Fitting a nanobody to an acidic site on Cys-tRNA deacylase

How does a binder cover a hydrophobic patch surrounded by acidic side chains? Nonpolar surface favors burial, but carboxylates give up their water reluctantly unless they find other hydrogen-bond partners. This is the problem a nanobody faces on our target, Cys-tRNA(Pro)/Cys-tRNA(Cys) deacylase. All structures and binding effects described here are computed predictions, not measurements.

The target sequence: MSRTTVATLALAKAGIAFSACPYDYDPDAPRIGLQAAEALGRSPDQVFKTLMAEVDGKPVCVVVPSDREVSMKKLAAAFGGKSAQMMKPADAERLTGFKVGGISPFGQRRTVPTAMDETAELFEELLINGGQRGLLVGLKPADAVRAAQMRLVDLVA

The starting nanobody: EVQVVESGGGLVQPGGSLRLSCAASGFTSSFRIKPMGWYRQAPGNQHERVAIITTGGSANYPDSVKGRFTISRDNAKNTGYLQMNSLKSEDTAVYYCATAIRRGGSRYHIYWGQGTQVTVSS

Here is the predicted structure of the unmutated complex.
């Protein structure tokens, strides 16, 4: 089953190969951030979540394994800042043009600095949000880095 | 050139322990390992990831080994370790380590070792 989103269109326009990985999204799941990995039968450390944050008040995009937490100290340091915090859901949706639970680093309304956890390079394929709830995209780490101009850094607690 | 070498495999009884090492060598002054992982492959299976660790020491494990295996690293020696406790027959496999090593700019290149056999049997 294929689904088209702003994110999948951005990947296609960039000539980047990806696979569409749909799953049944449950807004009431006990661990919403882990449900995609469980539904697809994939390891949570290979399924990456996309979060919006601020470093010294400036928005950034953060991509980390779905079973890990972002270290605010490491995130601030990654962008040369002193403090970091997660963006409020409404602000993240307005900035990116996506809904929470489906935010993708690809095709965001505004381009922002993006960091991905360095462990991504240990996989041949990553699953990343595909721009809507219930959709991931599978792609090579190097292609994800190129598509969103990501910096790779240790981001997890 | 750059090499990654596993050691510490062997034959052990169920319930036993082994400690594997993964040494990276043959690099220039700009070389420094970053994330690393341990993988295993039993005959007829694809590689299974059993541990990963970030440069700063944050570790992650699948449920099959969580609580029994511990990954660690000594960045000064460019060496990683896998402590395997409470070993079961289903842990029998060739164990490989992989590390991403920075090669100019922000690019990583993944280096794989040749593997070390772990056999768990009575």

Residues are numbered sequentially along each chain, without an antibody numbering scheme. The target's patch includes Leu122 and Phe123, and its acidic residues include Asp45, Asp67, Glu118, Glu121 and Asp154. Of the nanobody's binding loops, CDR1 rests against the helical residues around Leu122, CDR2 supplies much of the hydrogen bonding, and CDR3 covers Glu121. The binder's framework joins in through Arg49, which forms a salt bridge with target Asp45. Each trial modifies the best design so far, called the parent, and is compared with it.

1. Met36Tyr in CDR1 and Ala98Val in CDR3 are together predicted to diminish binding. Both positions only graze target Leu122, before and after, so the larger side chains add little to the interface. Elsewhere, binder Arg102 gains a salt bridge with target Glu121, and binder Ile110 reaches target Glu124. These contacts do not explain the decline, and the parent stays.

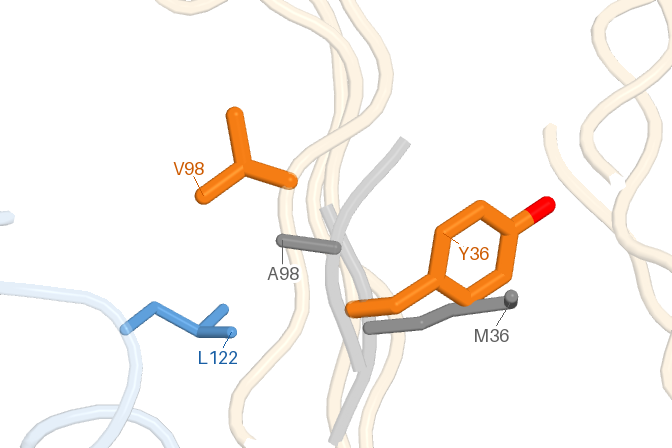
Met36Tyr and Ala98Val near target Leu122, with old side chains in gray, new ones in orange and the target in blue. Here and below, any dashes link polar atoms that lie close in one sampled model; the text counts only contacts that most of the models share.

2. Ala59Thr in CDR2 with Ile110Val in CDR3 leaves predicted binding about level. Position 59 bonds to target Arg68 through its backbone, which threonine does too, and the shorter valine still lies against target Glu121. Binder Ser58 loses its hydrogen bonds to target Lys74 and the Val156 backbone, with no evident net cost. Neither replacement is kept.

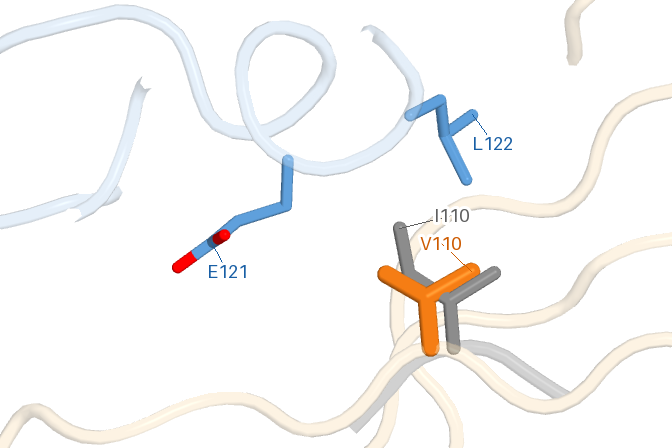
Ile110Val beside target Glu121 and Leu122.

3. Pro35His, alone in CDR1, underperforms severely in silico. The proline nestles against target Glu118, Thr119 and Leu122, whereas the histidine variant cannot be placed reliably on the target. A compact nonpolar ring probably fits this spot better than a larger polar one, and it may also hold the loop in shape. Proline stays.

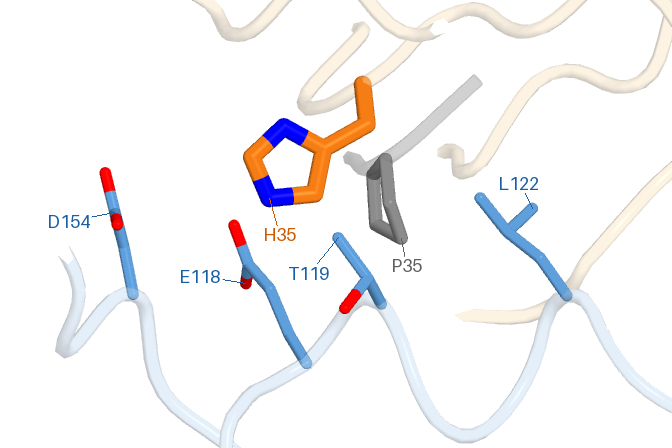
Pro35His among target Glu118, Thr119, Leu122 and Asp154.

4. The CDR3 replacements Thr99Asp, Tyr108Phe and Ile110Glu are predicted to diminish binding sharply. In the parent, Tyr108 and Ile110 both lean on target Glu121, while Thr99 just brushes target Leu122. The variant has no dependable bound arrangement and is dropped. Adding carboxylates near Glu121 plausibly causes repulsion, although no single replacement can be blamed.

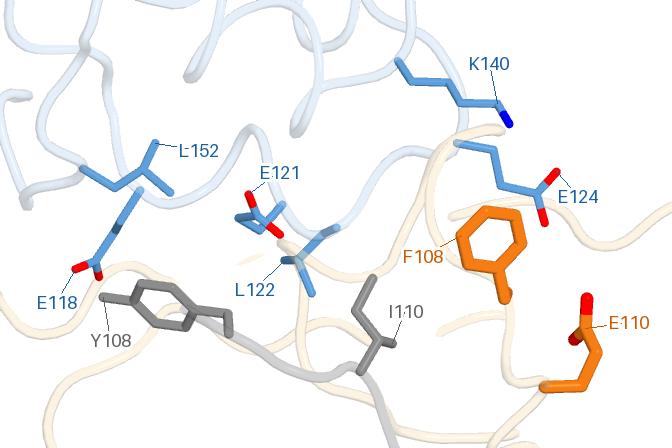
Tyr108Phe and Ile110Glu, overlaid on the parent's pose, with target Glu121, Leu122, Glu124 and Leu152.

5. With Thr55Gln and Ser58Tyr in CDR2, the design underperforms by a wide margin in silico. The parent's Thr55 hydrogen-bonds to target Glu118, and its Ser58 to target Lys74 and the backbone of Val156 and Ala157. No convincing complex emerges for the variant, perhaps because bulkier side chains cannot fit where these short hydroxyl groups do. The parent is retained.

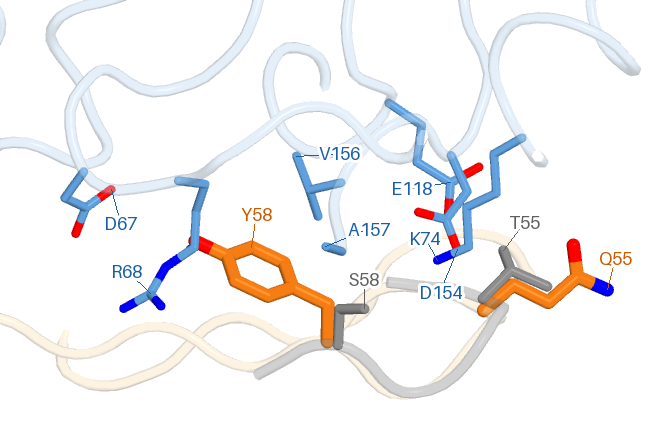
Thr55Gln and Ser58Tyr with target Lys74, Glu118, Val156 and Ala157.

6. Tyr108Lys in CDR3 makes little difference to predicted binding. Tyrosine touches target Glu121 and Leu152, while lysine keeps only the Glu121 contact and forms no salt bridge despite its charge. The aromatic ring thus appears dispensable, but lysine offers no advantage and is not adopted.

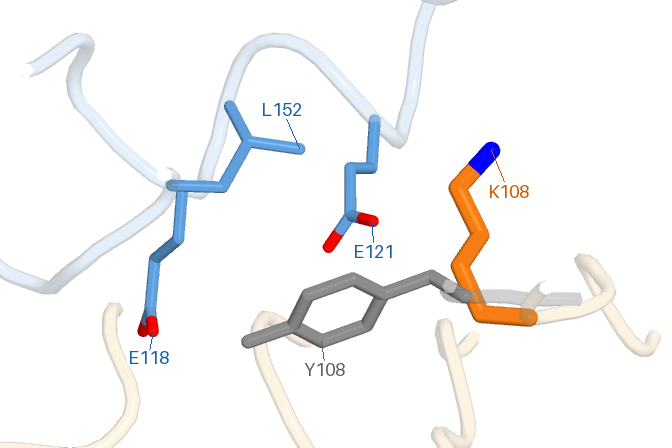
Tyr108Lys near target Glu118, Glu121 and Leu152.

7. Pairing Thr55Val with Ala59Leu in CDR2 is predicted to diminish binding greatly. Valine resembles threonine in shape but lacks the hydroxyl that bonds to target Glu118, and leucine adds bulk where the binder backbone meets target Arg68. Either could explain why the variant's position on the target becomes uncertain. Both are discarded.

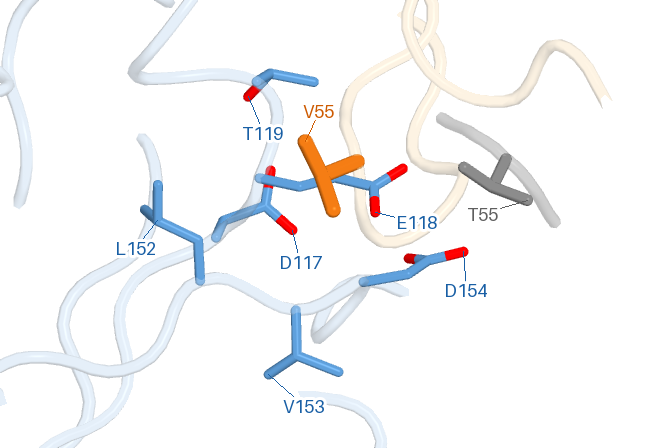
Thr55Val, overlaid on the parent's pose, with target Asp117, Glu118, Thr119 and Asp154.

8. Thr55Ser, on its own, outperforms the parent in silico. Serine hydrogen-bonds to target Glu118 through both backbone and side chain, just as threonine does, so the contacts alone do not account for the gain. Shedding the methyl group may let the hydroxyl settle more comfortably against the carboxylate. Ser55 is carried forward.

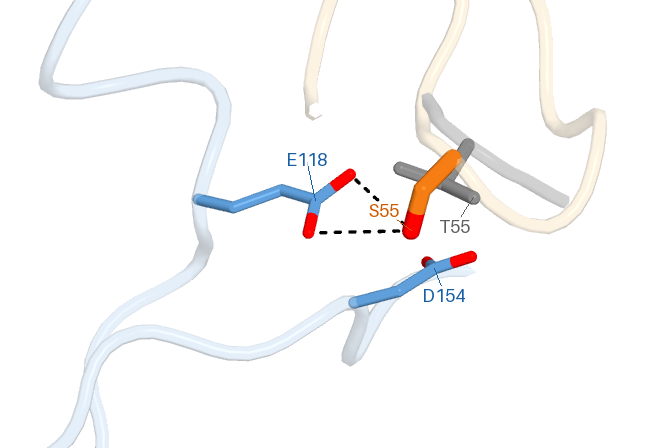
Thr55Ser beside target Glu118 and Asp154.

9. Ile52Gln in CDR2 and Thr99Val in CDR3 are jointly predicted to boost binding. In the parent, Ile52 contacts target Thr119 and Leu122; glutamine lies against Leu122 and Phe123. Val99 lightly touches Leu122, where threonine has no lasting contact. Meanwhile, binder Tyr39 loses its hydrogen bond to the Leu122 backbone, and binder Ile110 leaves target Glu121. The source of the benefit is unclear, but both replacements enter the parent.

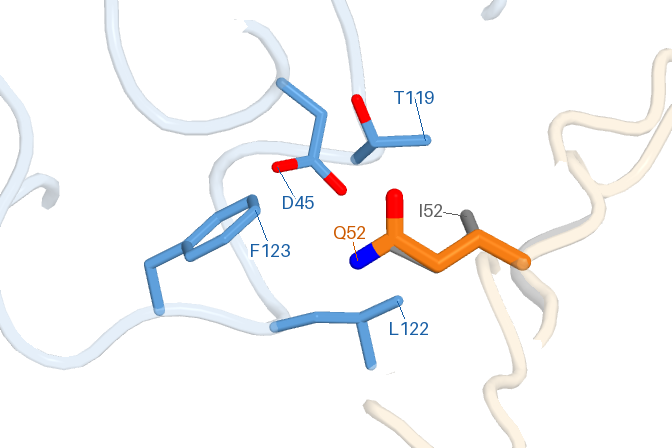
Ile52Gln with target Asp45, Thr119, Leu122 and Phe123.

10. Combining Gln52Ile with Tyr108Ser yields a design that underperforms in silico. Isoleucine returns to target Thr119 and Leu122, and the binder's Tyr39 and Ile110 contacts come back. Ser108 exchanges tyrosine's packing against target Glu121 and Leu152 for a hydrogen bond to Glu121, while binder Pro35 loses touch with that glutamate. The reduced packing may matter, though the two replacements cannot be separated. The parent stands.

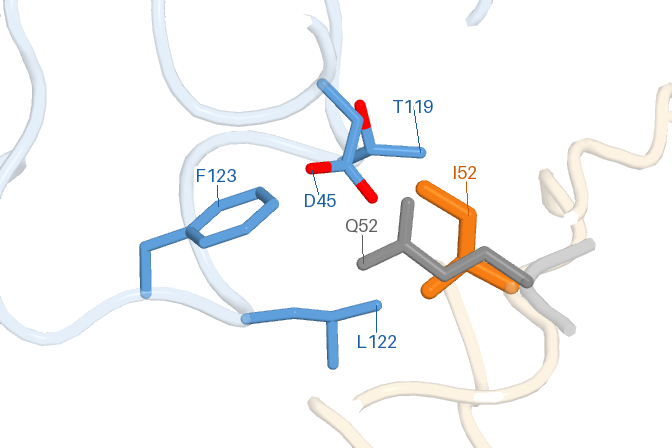
Gln52Ile facing target Asp45, Thr119, Leu122 and Phe123.

11. Gln52Tyr, Gly56Glu and Tyr108Phe together are predicted to diminish binding substantially. Tyr52 adds a hydrogen bond to target Arg68, and Phe108 extends to target Pro141 and Ala142. However, the backbone hydrogen bond from Gly56 to target Asp154 gives way to a glutamate pressed against that aspartate, and binder Arg49 loses its bond to target Ser43. Repulsion between the carboxylates is a likely contributor, and the set is rejected.

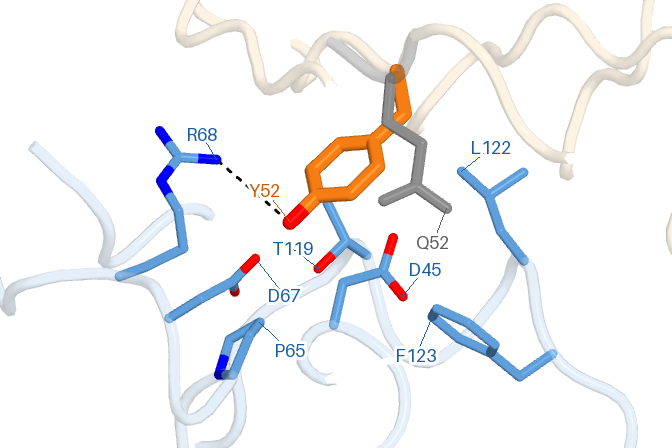
Gln52Tyr amid target Asp45, Arg68, Thr119, Leu122 and Phe123.

12. A variant carrying Pro35Ala, Met36Ile and Ala100Leu underperforms heavily in silico. Ala35 keeps target Thr119 and Leu122 but gives up proline's contacts with Glu118 and Glu121, while positions 36 and 100 keep their old partners. Binder Lys34 gains a salt bridge with Glu118, yet binder Arg49 loses target Ser43 and Phe123. The result fits a preference for proline, as in trial 3, without isolating it. Nothing is carried forward.

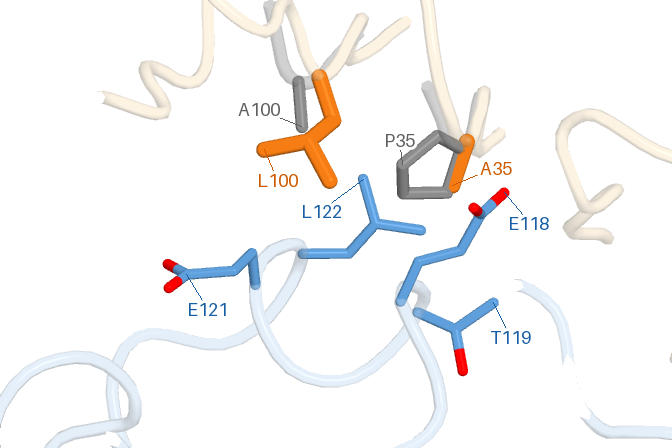
Pro35Ala and Ala100Leu against target Glu118, Thr119, Glu121 and Leu122.

13. The neighboring CDR3 replacements Arg107Ile and Tyr108Gly are predicted to boost binding. Arg107 has no stable partner, whereas Ile107 packs against target Glu121, Pro141, Ala142 and Leu152. Gly108 gives up tyrosine's packing and bonds to Glu121 through its backbone. Glycine may provide the room or flexibility for isoleucine to reach this largely nonpolar surface. Although binder Arg49 loses its bond to target Ser43, this design becomes the parent.

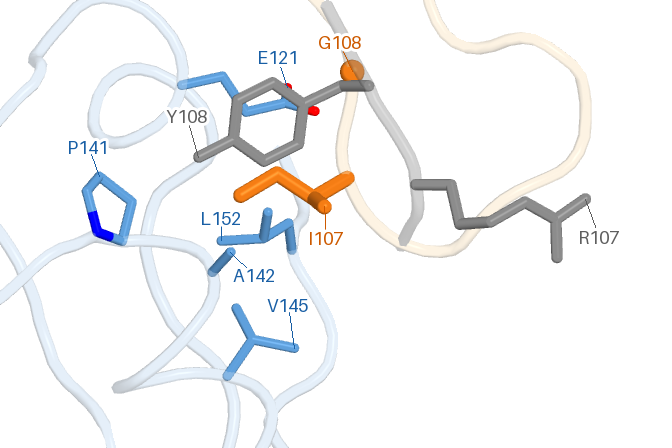
Arg107Ile and Tyr108Gly with target Glu121, Pro141, Ala142, Val145 and Leu152.

14. Ala59Asp plus Ala100His underperforms markedly in silico. Asp59 preserves the backbone bond to target Arg68, and His100 adds a hydrogen bond to target Glu121. Around them, contacts shift: target Asp67 loses binder Asn60 and pairs with binder Arg49, while binder Gln52 leaves target Phe123 for Asp45. An extra negative charge near Asp67 or crowding at position 100 could be responsible. Both alanines stay.

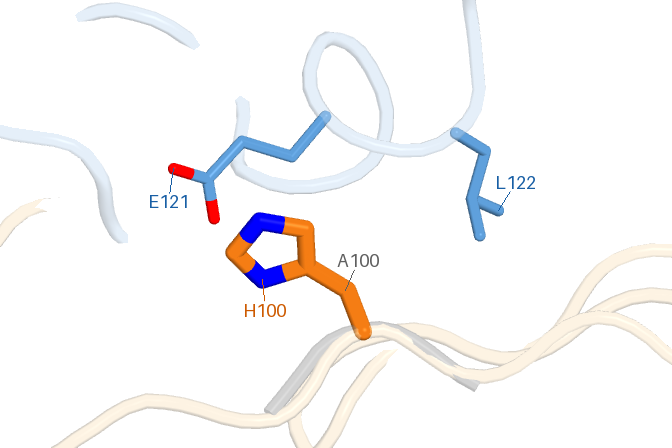
Ala100His next to target Glu121 and Leu122.

15. Introducing Thr54Asn and Ile107Pro is predicted to diminish binding. Asn54 reproduces threonine's contacts with target Glu118 and Asp154. Pro107 touches target Val145 and Leu152 but abandons Glu121, Pro141 and Ala142. Poorer coverage there may outweigh gains such as a salt bridge from binder Arg102 to Glu118, though other contacts change too. The parent is unchanged.

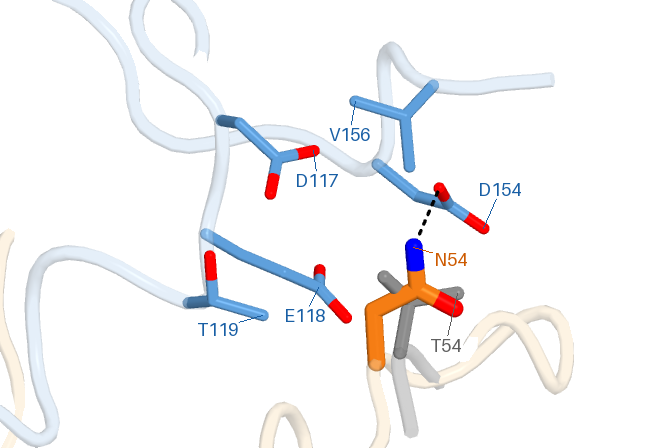
Thr54Asn near target Asp117, Glu118, Thr119 and Asp154.

16. With Gln52Val and Ser55Arg, the nanobody underperforms its parent in silico. Val52 keeps target Leu122 and trades Phe123 for Thr119. Arg55 retains the backbone bond to target Glu118 but loses the side-chain bond, and it is binder Arg102 that forms a salt bridge there. This suggests that a short hydroxyl suits position 55 better than a long cation. Neither replacement is taken up.

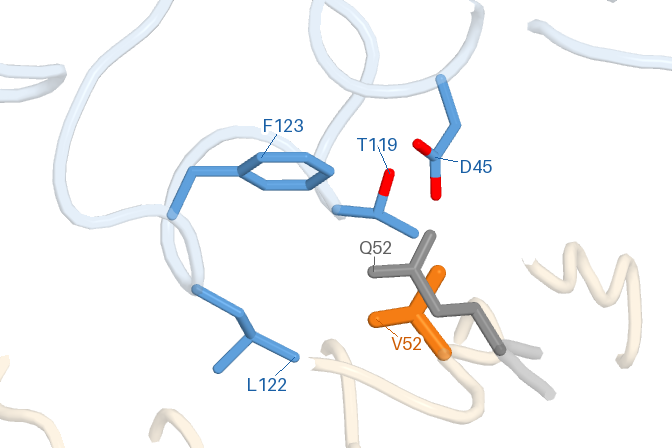
Gln52Val alongside target Asp45, Thr119, Leu122 and Phe123.

17. Gly37Ala, Gln52Ile and His109Lys, one in each loop, are predicted to boost binding. Ile52 again trades target Phe123 for Thr119 while keeping Leu122. Position 37 still only skims Leu122, and position 109 remains without a steady partner. Binder Arg49 regains target Ser43, binder Arg102 shifts its packing from target Leu152 to Glu121, and binder Gly108 loses its bond to Glu121. Gln52Ile also appears in the decline of trial 10, so it cannot simply take the credit. All three are kept.

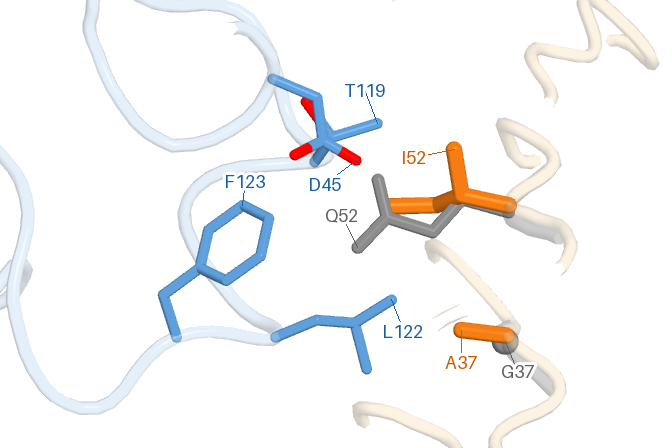
Gln52Ile and Gly37Ala with target Asp45, Thr119, Leu122 and Phe123.

The design from trial 17 is the best overall. It far outperforms the start in silico, and its interface is modelled with confidence. It carries Gly37Ala, Thr55Ser, Thr99Val, Arg107Ile, Tyr108Gly and His109Lys, with position 52 back at isoleucine.

Its sequence: EVQVVESGGGLVQPGGSLRLSCAASGFTSSFRIKPMAWYRQAPGNQHERVAIITSGGSANYPDSVKGRFTISRDNAKNTGYLQMNSLKSEDTAVYYCAVAIRRGGSIGKIYWGQGTQVTVSS

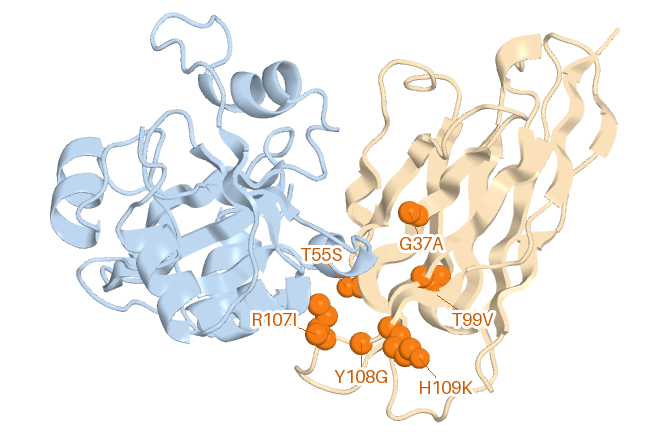
The final complex, with the target in pale blue, the binder in pale orange and side chains that differ from the start as orange spheres.

What does this target want from a binder? The predictions favor close nonpolar packing, with binder Pro35 against the helical surface around target Leu122, and binder Ile107, accompanied by Gly108, across target Pro141, Ala142 and Leu152. Binder position 52 also covers Leu122, and either isoleucine or glutamine can serve, depending on the accompanying residues.

For the target's charged groups, the predictions favor small hydrogen-bonding residues in CDR2. The clearest case is Ser55 at target Glu118, supported by Thr54 and Gly56 at target Asp154, Ser58 at target Lys74 and Asn60 at target Asp67. Binder Arg49 and Arg102 supply salt bridges to target Asp45 and Glu121, respectively.

The predictions argue against replacing binder Pro35 and, more tentatively because the evidence comes from combined replacements, against removing the hydroxyl at 55, adding bulk at 58 or 100, or placing acidic side chains near the target's carboxylates. Extra contacts alone are a poor guide, since several variants gain them while predicted binding falls.